The target was an EthD domain-containing protein from Mycobacterium.

Target sequence: MAGKGIFLVVSRPTSPEDDVEFNRWYNEHHVPDSLLLPGFVRARRFRLAKEQLLPERATAPGFEYVTIYEIDDVDLVPDARALLPRLMGVSAQFFTDALDRDTMRAFVFEQVADIDEPTVLPDGVAALADVPSPSSP

Starting minibinder sequence: SKEEIKKEMLKEFEKVMEKFRKDPEDFDSAYELLERIRKKALKKHGGSKFVKEVAYKLFLALLKAYKEFKKEKRKKKQ

Predicted starting complex, target first:
């Protein structure tokens, strides 16, 4: 049975001055190339937001960016792992010093649930929360 | 010329893909052949940046073919 997962990479530019080059390299070379690895199907990149939902749990993170690759079959991770050095080798001419490799961390996670439905409210309570529908033009 | 280099490498790449299609599980054999083509072209053309760019794209093509093979193998297993 094929299990879905993600490859999660936390990273940061070597310095604030390297931010533009860091993102250019990720967006134009590293991520698109990595999406050719077996099992990798989509990637999304995120910058640490100014506003944190739990600020006291977000101190000193050690990274500024997260790249999340969706994996449609984690059983392919060994294949992707074997291919990654070759991919990096042929891509070496595009490599940038803007990535802080000393602090980069990367993890594969298996999906344990897929939840997209909010809590179901009782009918009486749900009626209190109703918002009138917009009128037709 | 760049066009001659590209045509030469693409012609040799057809052999890489032929080898890959005969045994897609053996990516390493196809990769080794591609590496020989890359090294030969680099030696012939003095470490040309253009040769490196063509070799990079040919590797991506081989990798994409392997990815599709593994995807199709997964579908049959389901």
């Amino acid at each position: 049975m094929a299990g879905k997962g993600i490859f999660l990479v936390v990273s940061r530019p070597t310095s604030p001055e390297d931010d533009v080059e860091f993102n250019r390299w990720y967006n134009e070379h590293h991520v698109p190339d990595s999406l050719l690895l077996p099992g990798f199907v989509r990637a999304r990149r995120f910058r640490l937001a100014k506003e944190q939902l739990l600020p006291e749990r977000a101190t000193a993170p050690g990274f500024e960016y997260v790249t999340i690759y969706e994996i449609d079959d984690v059983d392919l991770v060994p294949d992707a792992r074997a291919l990654l050095p070759r991919l990096m080798g042929v891509s070496a001419q595009f490599f940038t010093d803007a990535l802080d490799r000393d602090t980069m961390r990367a993890f594969v996670f298996e999906q344990v649930a897929d939840i997209d439905e909010p809590t179901v409210l009782p009918d009486g309570v749900a009626a209190l929360a109703d918002v009138p529908s917009p009128s037709s033009p | 010329s760049k066009e001659e280099i590209k045509k030469e490498m693409l012609k040799e790449f057809e052999k890489v893909m032929e080898k890959f299609r005969k045994d897609p599980e053996d990516f390493d054999s196809a990769y080794e052949l591609l590496e020989r083509i890359r090294k030969k072209a680099l030696k012939k053309h003095g470490g040309s940046k253009f040769v490196k760019e063509v070799a990079y794209k040919l590797f991506l093509a081989l990798l994409k073919a392997y990815k599709e093979f593994k995807k199709e193998k997964r579908k049959k297993k389901q």

Every structure and outcome described here came from computational prediction, and none was measured in an experiment.

The first round changed binder glutamate 53 to asparagine and lysine 77 to glutamate, and the pair was predicted to boost binding. In the binder's third helix, Glu53 had only grazed target Gln93, while Asn53 grazed both Gln93 and Phe94. Position 77 made no lasting contact in either form, but binder Arg74 gained a salt bridge to target Asp75. That bridge may have contributed, although neither edit could be credited alone. Both were carried forward in the best design so far, the incumbent.

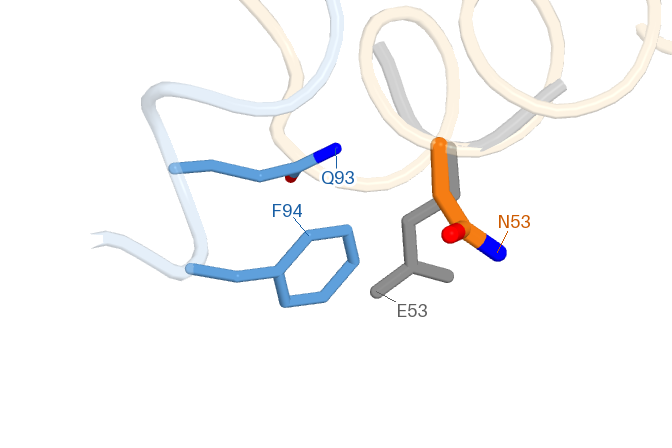
Glutamate 53 to asparagine near target Gln93 and Phe94, with the old side chain in gray, the new one in orange and target residues in blue. Only one of the repeated predictions is pictured each time, with dashes for its possible hydrogen bonds; some don't hold up in repeat predictions, and the text doesn't count them.

When binder tyrosine 31 was changed to tryptophan, computed binding went up. Tyr31, in the second helix, had rested against target Arg86, and the larger indole ring kept that contact while also reaching Val90. Covering more of this target helix probably outweighed the packing lost by binder Tyr56 on target Val90 and by binder Phe59 on target Arg86 and Leu87. Trp31 joined the incumbent.

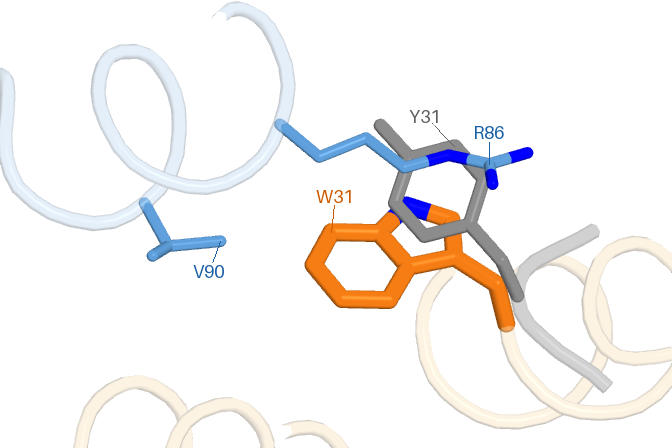
Tyrosine 31 to tryptophan beside target Arg86 and Val90.

Editing lysine 64 to methionine and tyrosine 66 to isoleucine, both in the third helix, was predicted to be neutral. Met64 lay against target Leu36, as the lysine had. Ile66 gave up the tyrosine's packing on target Pro38 and barely reached Leu83. Meanwhile binder Leu63 shifted from target Leu83 to Leu87, and binder Lys70 from target Leu76 to Pro38, so gains and losses may have cancelled. The incumbent stood.

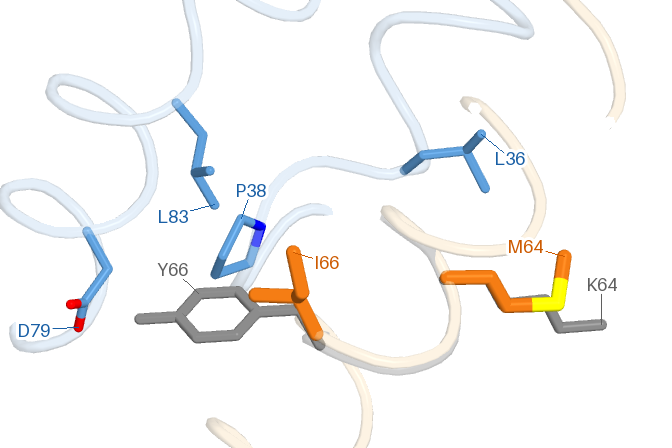
Tyrosine 66 to isoleucine and lysine 64 to methionine, with target Leu36, Pro38, Asp79 and Leu83.

The next round changed leucine 34 to phenylalanine and tyrosine 56 to histidine, a combination expected to help. Leu34, in the second helix, had had no steady partner, whereas Phe34 reached target Val90. His56 preserved the tyrosine's hydrogen bond to target Asp33 and its contact with Phe94, but packed on Ser91 instead of Asp33. Binder Lys52 and Asn53 also formed hydrogen bonds with target Gln93, the former through the backbone. The smaller ring may have let the helix settle closer, though the added nonpolar contact could equally explain the gain. Both edits were kept.

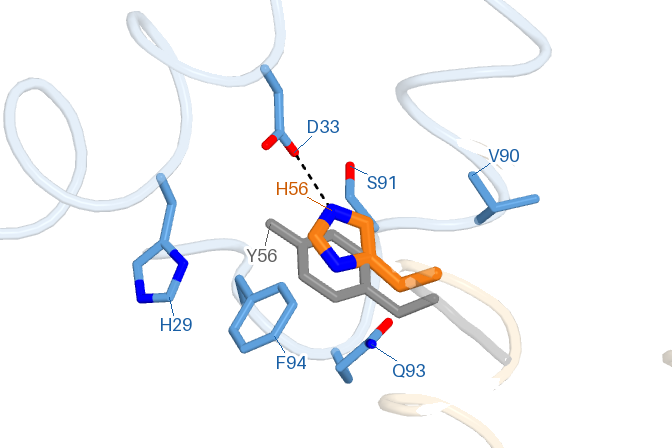
Tyrosine 56 to histidine among target Asp33, Ser91, Gln93 and Phe94.

Lysine 19 to leucine left computed binding essentially unchanged. This position in the binder's first helix made no sustained contact with the target as either residue, so the added hydrophobicity apparently had nothing to act on. Lys19 was retained.

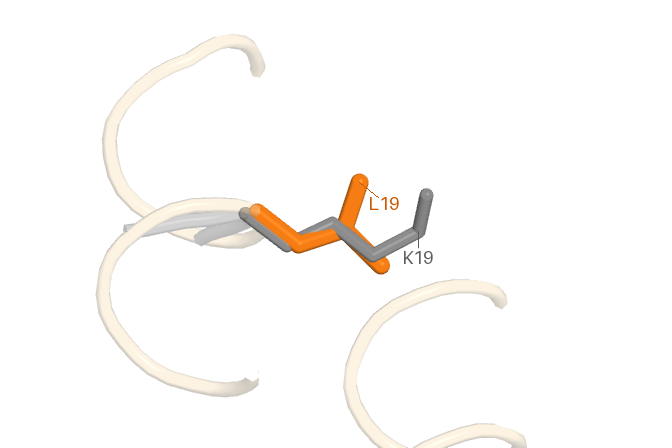
Lysine 19 to leucine, with no target residue near enough to be drawn.

Leucine 63 to phenylalanine was predicted to diminish binding sharply. Leu63, midway along the third helix, lay against target Leu36 and Leu83. The phenylalanine touched both and added Leu87, but binder Phe34 lost its hold on target Val90. A plausible reading is that the rigid ring fitted poorly among these leucines and displaced packing elsewhere, despite its extra contact. The edit was discarded.

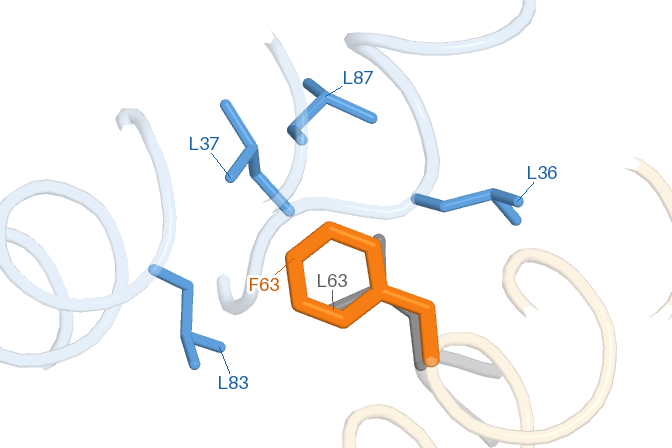
Leucine 63 to phenylalanine amid target Leu36, Leu37, Leu83 and Leu87.

Computed binding went down with tryptophan 31 to phenylalanine and asparagine 53 to glutamate. Like the original tyrosine, Phe31 reached target Arg86 but not Val90. Glu53 replaced the hydrogen bond to target Gln93 with glancing contacts on Gln93 and Phe94. Either loss could have been responsible, and a new contact between binder Phe27 and target Arg86 evidently did not compensate. Neither edit was kept.

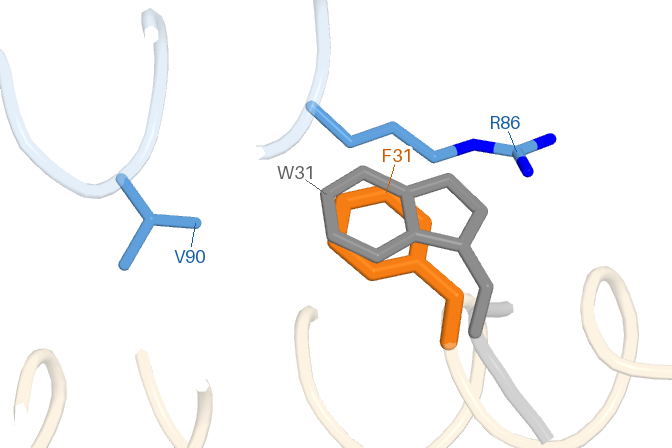
Tryptophan 31 to phenylalanine next to target Arg86 and Val90.

Changing asparagine 53 to histidine together with lysine 67 to tyrosine was predicted to be strongly deleterious, and the complex could not be modelled with confidence. In the incumbent, Asn53 bonded to target Gln93, while Lys67 lay along target Leu36 and Leu37 and hydrogen-bonded to the backbone of Leu35 and Phe40. A flexible chain ending in an amine suits backbone carbonyls, and tyrosine probably could not imitate it. The blame could not be divided, however, and both edits were dropped.

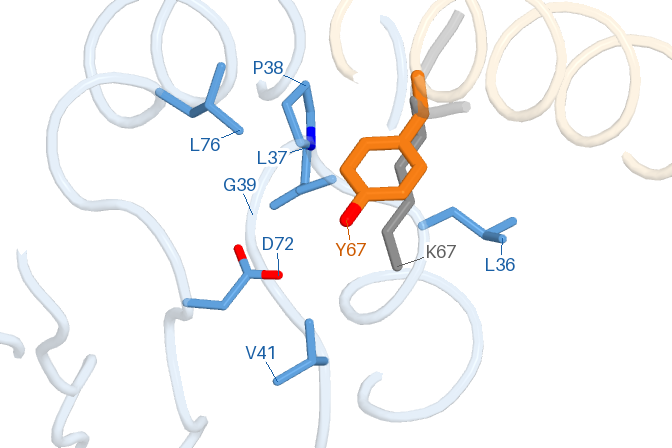
Lysine 67 to tyrosine near target Leu36, Leu37, Pro38 and Gly39.

Phenylalanine 59 to methionine was expected to hurt. From the third helix, Phe59 spanned target Arg86, Leu87 and Val90, but methionine held only the latter two. Binder Phe34, Asn53 and Leu63 also lost their respective contacts with target Val90, Gln93 and Leu36. This suggested that the broad ring steadied the surrounding interface in a way that a slender hydrophobic chain could not. Phe59 stayed.

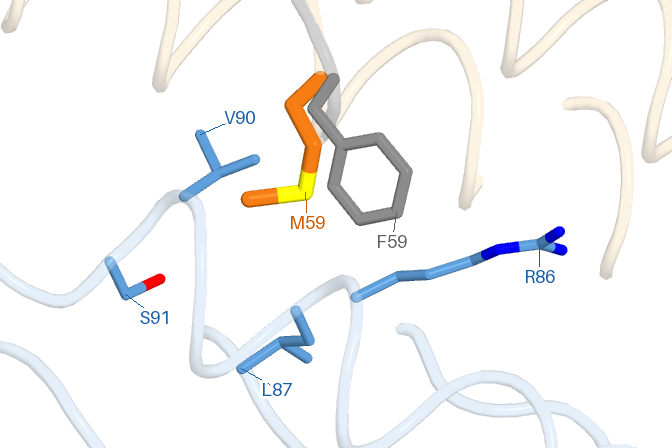
Phenylalanine 59 to methionine against target Arg86, Leu87 and Val90.

With arginine 38 to lysine and leucine 63 to aspartate, computed binding fell steeply, and no reliable arrangement of the two proteins emerged. Arg38, in the second helix, had leaned on target Val90, and Leu63 on target Leu36 and Leu83. Burying a carboxylate among leucines is costly, which made the aspartate the likelier cause, although the milder lysine edit was not tested alone. The incumbent was unchanged.

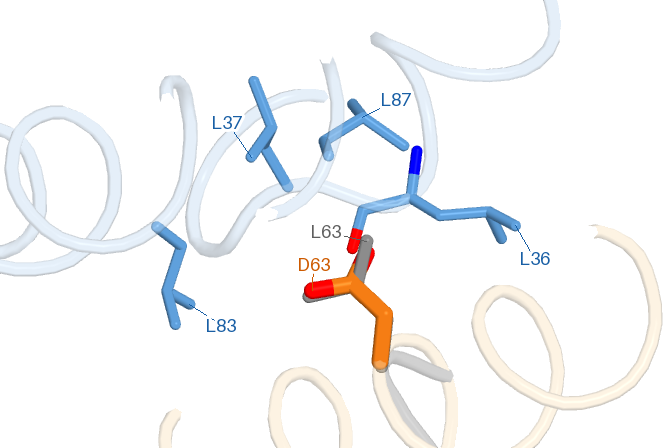
Leucine 63 to aspartate, with the variant laid onto the earlier design's pose beside target Leu36, Leu37, Leu83 and Leu87.

Phenylalanine 59 to serine, paired with arginine 74 to methionine, was expected to hurt considerably. The small serine touched only target Val90. Near the end of the third helix, Met74 still met target Leu76 but could not form the arginine's salt bridges to Asp73 and Asp75. Binder His56 gained target Val90, yet binder Phe34 lost it and binder Asn53 no longer bonded to target Gln93. Reduced nonpolar coverage and lost charge pairing may both have mattered, and the pair was rejected.

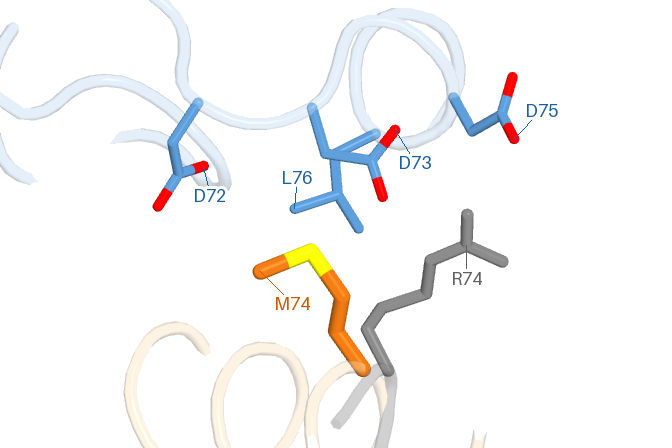
Arginine 74 to methionine near target Asp72, Asp73, Asp75 and Leu76.

On its own, phenylalanine 59 to glutamate was predicted to diminish binding greatly. The model gave no trustworthy placement, so new contacts could not be assigned. Although target Arg86 offered a possible charge partner, the ring had also covered Leu87 and Val90, where a carboxylate would presumably be unwelcome. Phe59 again remained.

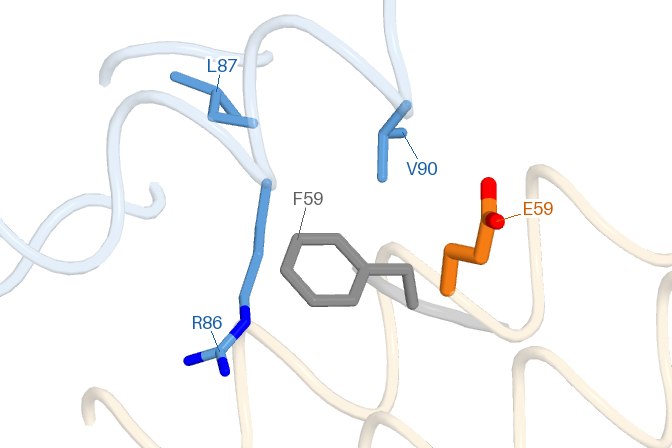
Phenylalanine 59 to glutamate beside target Arg86, Leu87 and Val90.

The edit of lysine 70 to arginine was predicted to be neutral. Both residues, projecting from the third helix, rested on target Leu76 and formed a salt bridge with Asp79. Arginine also packed against Asp79, to no evident advantage. Either long, positively charged side chain seemed adequate, and the incumbent kept its lysine.

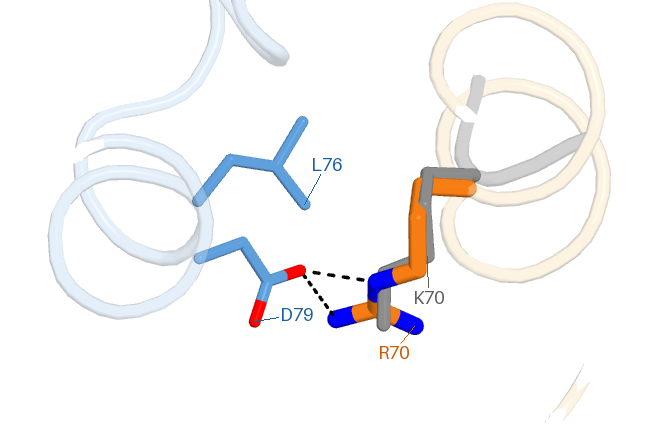
Lysine 70 to arginine with target Leu76 and Asp79.

Asparagine 53 to phenylalanine and lysine 67 to leucine together sent computed binding far down. Phe53 packed on target Phe94 but lost the hydrogen bond to Gln93, and binder Lys52 likewise moved from target Gln93 to Phe94. Leu67 met target Pro38, Asp79, Ala80 and Leu83, but had no amine for the backbone of Leu35 and Phe40. The new packing apparently could not replace these polar anchors, even with an added hydrogen bond from binder His56 to target Ser91. Both edits were set aside.

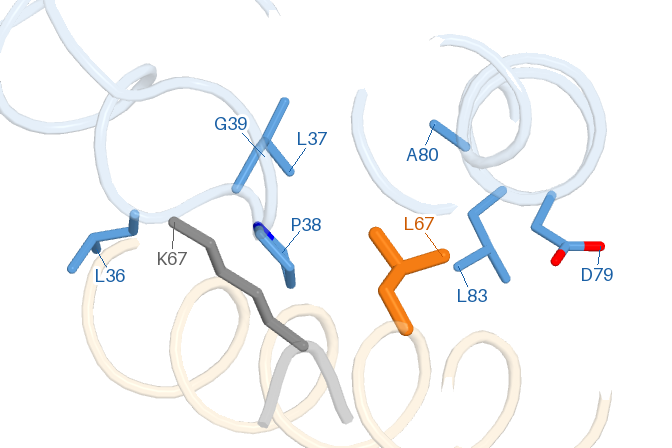
Lysine 67 to leucine among target Leu36, Pro38, Asp79, Ala80 and Leu83.

A round combining leucine 60 to methionine with lysine 70 to phenylalanine was predicted to be highly deleterious. Met60, in the third helix, kept the leucine's contacts with target Asp33 and Leu36. Phe70 lay against target Leu76 and Asp79 without a salt bridge, and binder Arg74 lost its own bridge to target Asp75. Because arginine had been tolerated at position 70, the missing positive charge was the more likely cause, though the methionine could not be cleared. The incumbent was retained.

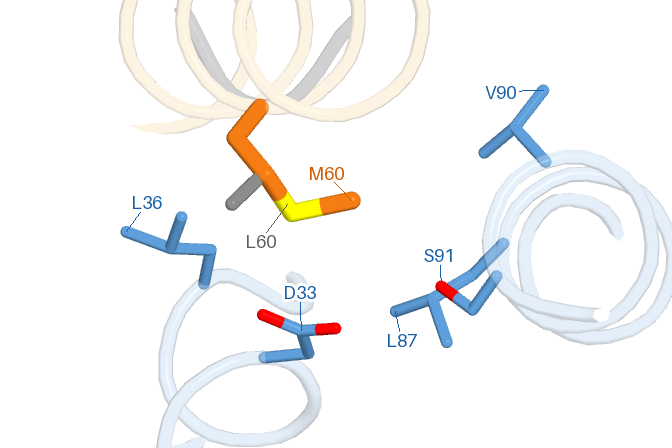
Leucine 60 to methionine near target Asp33, Leu36 and Leu87.

Histidine 56 to tyrosine with leucine 63 to tryptophan was expected to hurt badly. Tyr56 still bonded to target Asp33, and Trp63 kept target Leu36 and Leu83 while adding a hydrogen bond to the Leu36 backbone. However, binder Phe27, Phe34 and Phe59 lost contact with target Leu83, Val90 and Arg86, respectively. Tyrosine had been accommodated in earlier incumbents, so the result, like that for Phe63, pointed tentatively to excess bulk at position 63. Neither edit was adopted.

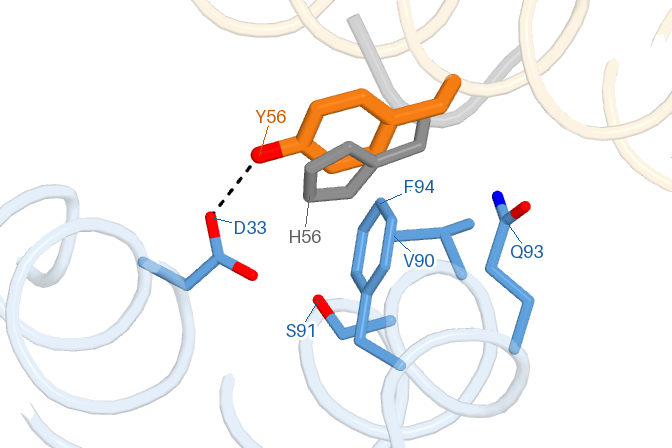
Histidine 56 to tyrosine with target Asp33, Val90, Ser91, Gln93 and Phe94.

The best design overall therefore carried Trp31, Phe34, Asn53, His56 and Glu77. Its interface was modelled with confidence, and it was predicted to bind far better than the starting design.

Final sequence: SKEEIKKEMLKEFEKVMEKFRKDPEDFDSAWELFERIRKKALKKHGGSKFVKNVAHKLFLALLKAYKEFKKEKRKKEQ

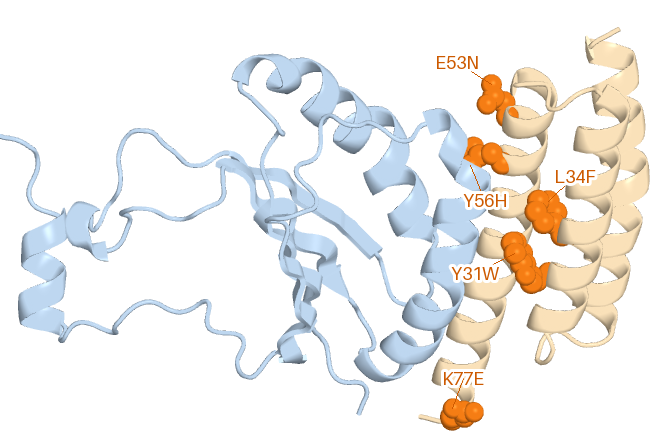
The final complex, with the target in pale blue, the binder in pale orange and side chains that differ from the start as orange spheres.

The predictions favored a closely fitted nonpolar core on target Leu36, Leu83, Leu87 and Val90. Phenylalanine was preferred at binder position 59, leucine at 63 and tryptophan at 31, where it spanned target Arg86 and Val90. Binder Phe34 extended this packing, although its predicted benefit was never separated from that of His56.

Around the core, the favored design supplied polar partners: binder His56 for target Asp33, binder Asn53 for target Gln93, and binder Lys67 for the backbone of target Leu35 and Phe40. Lysine or arginine at binder position 70 and arginine at 74 matched target Asp79, Asp73 and Asp75. Much of the evidence for these preferences came from paired edits and was correspondingly less certain. The predictions argued against aromatic bulk at binder position 63, against acidic residues at 59 or 63, against giving up the ring at 59, and against trading the peripheral hydrogen bonds and salt bridges for hydrophobic contact.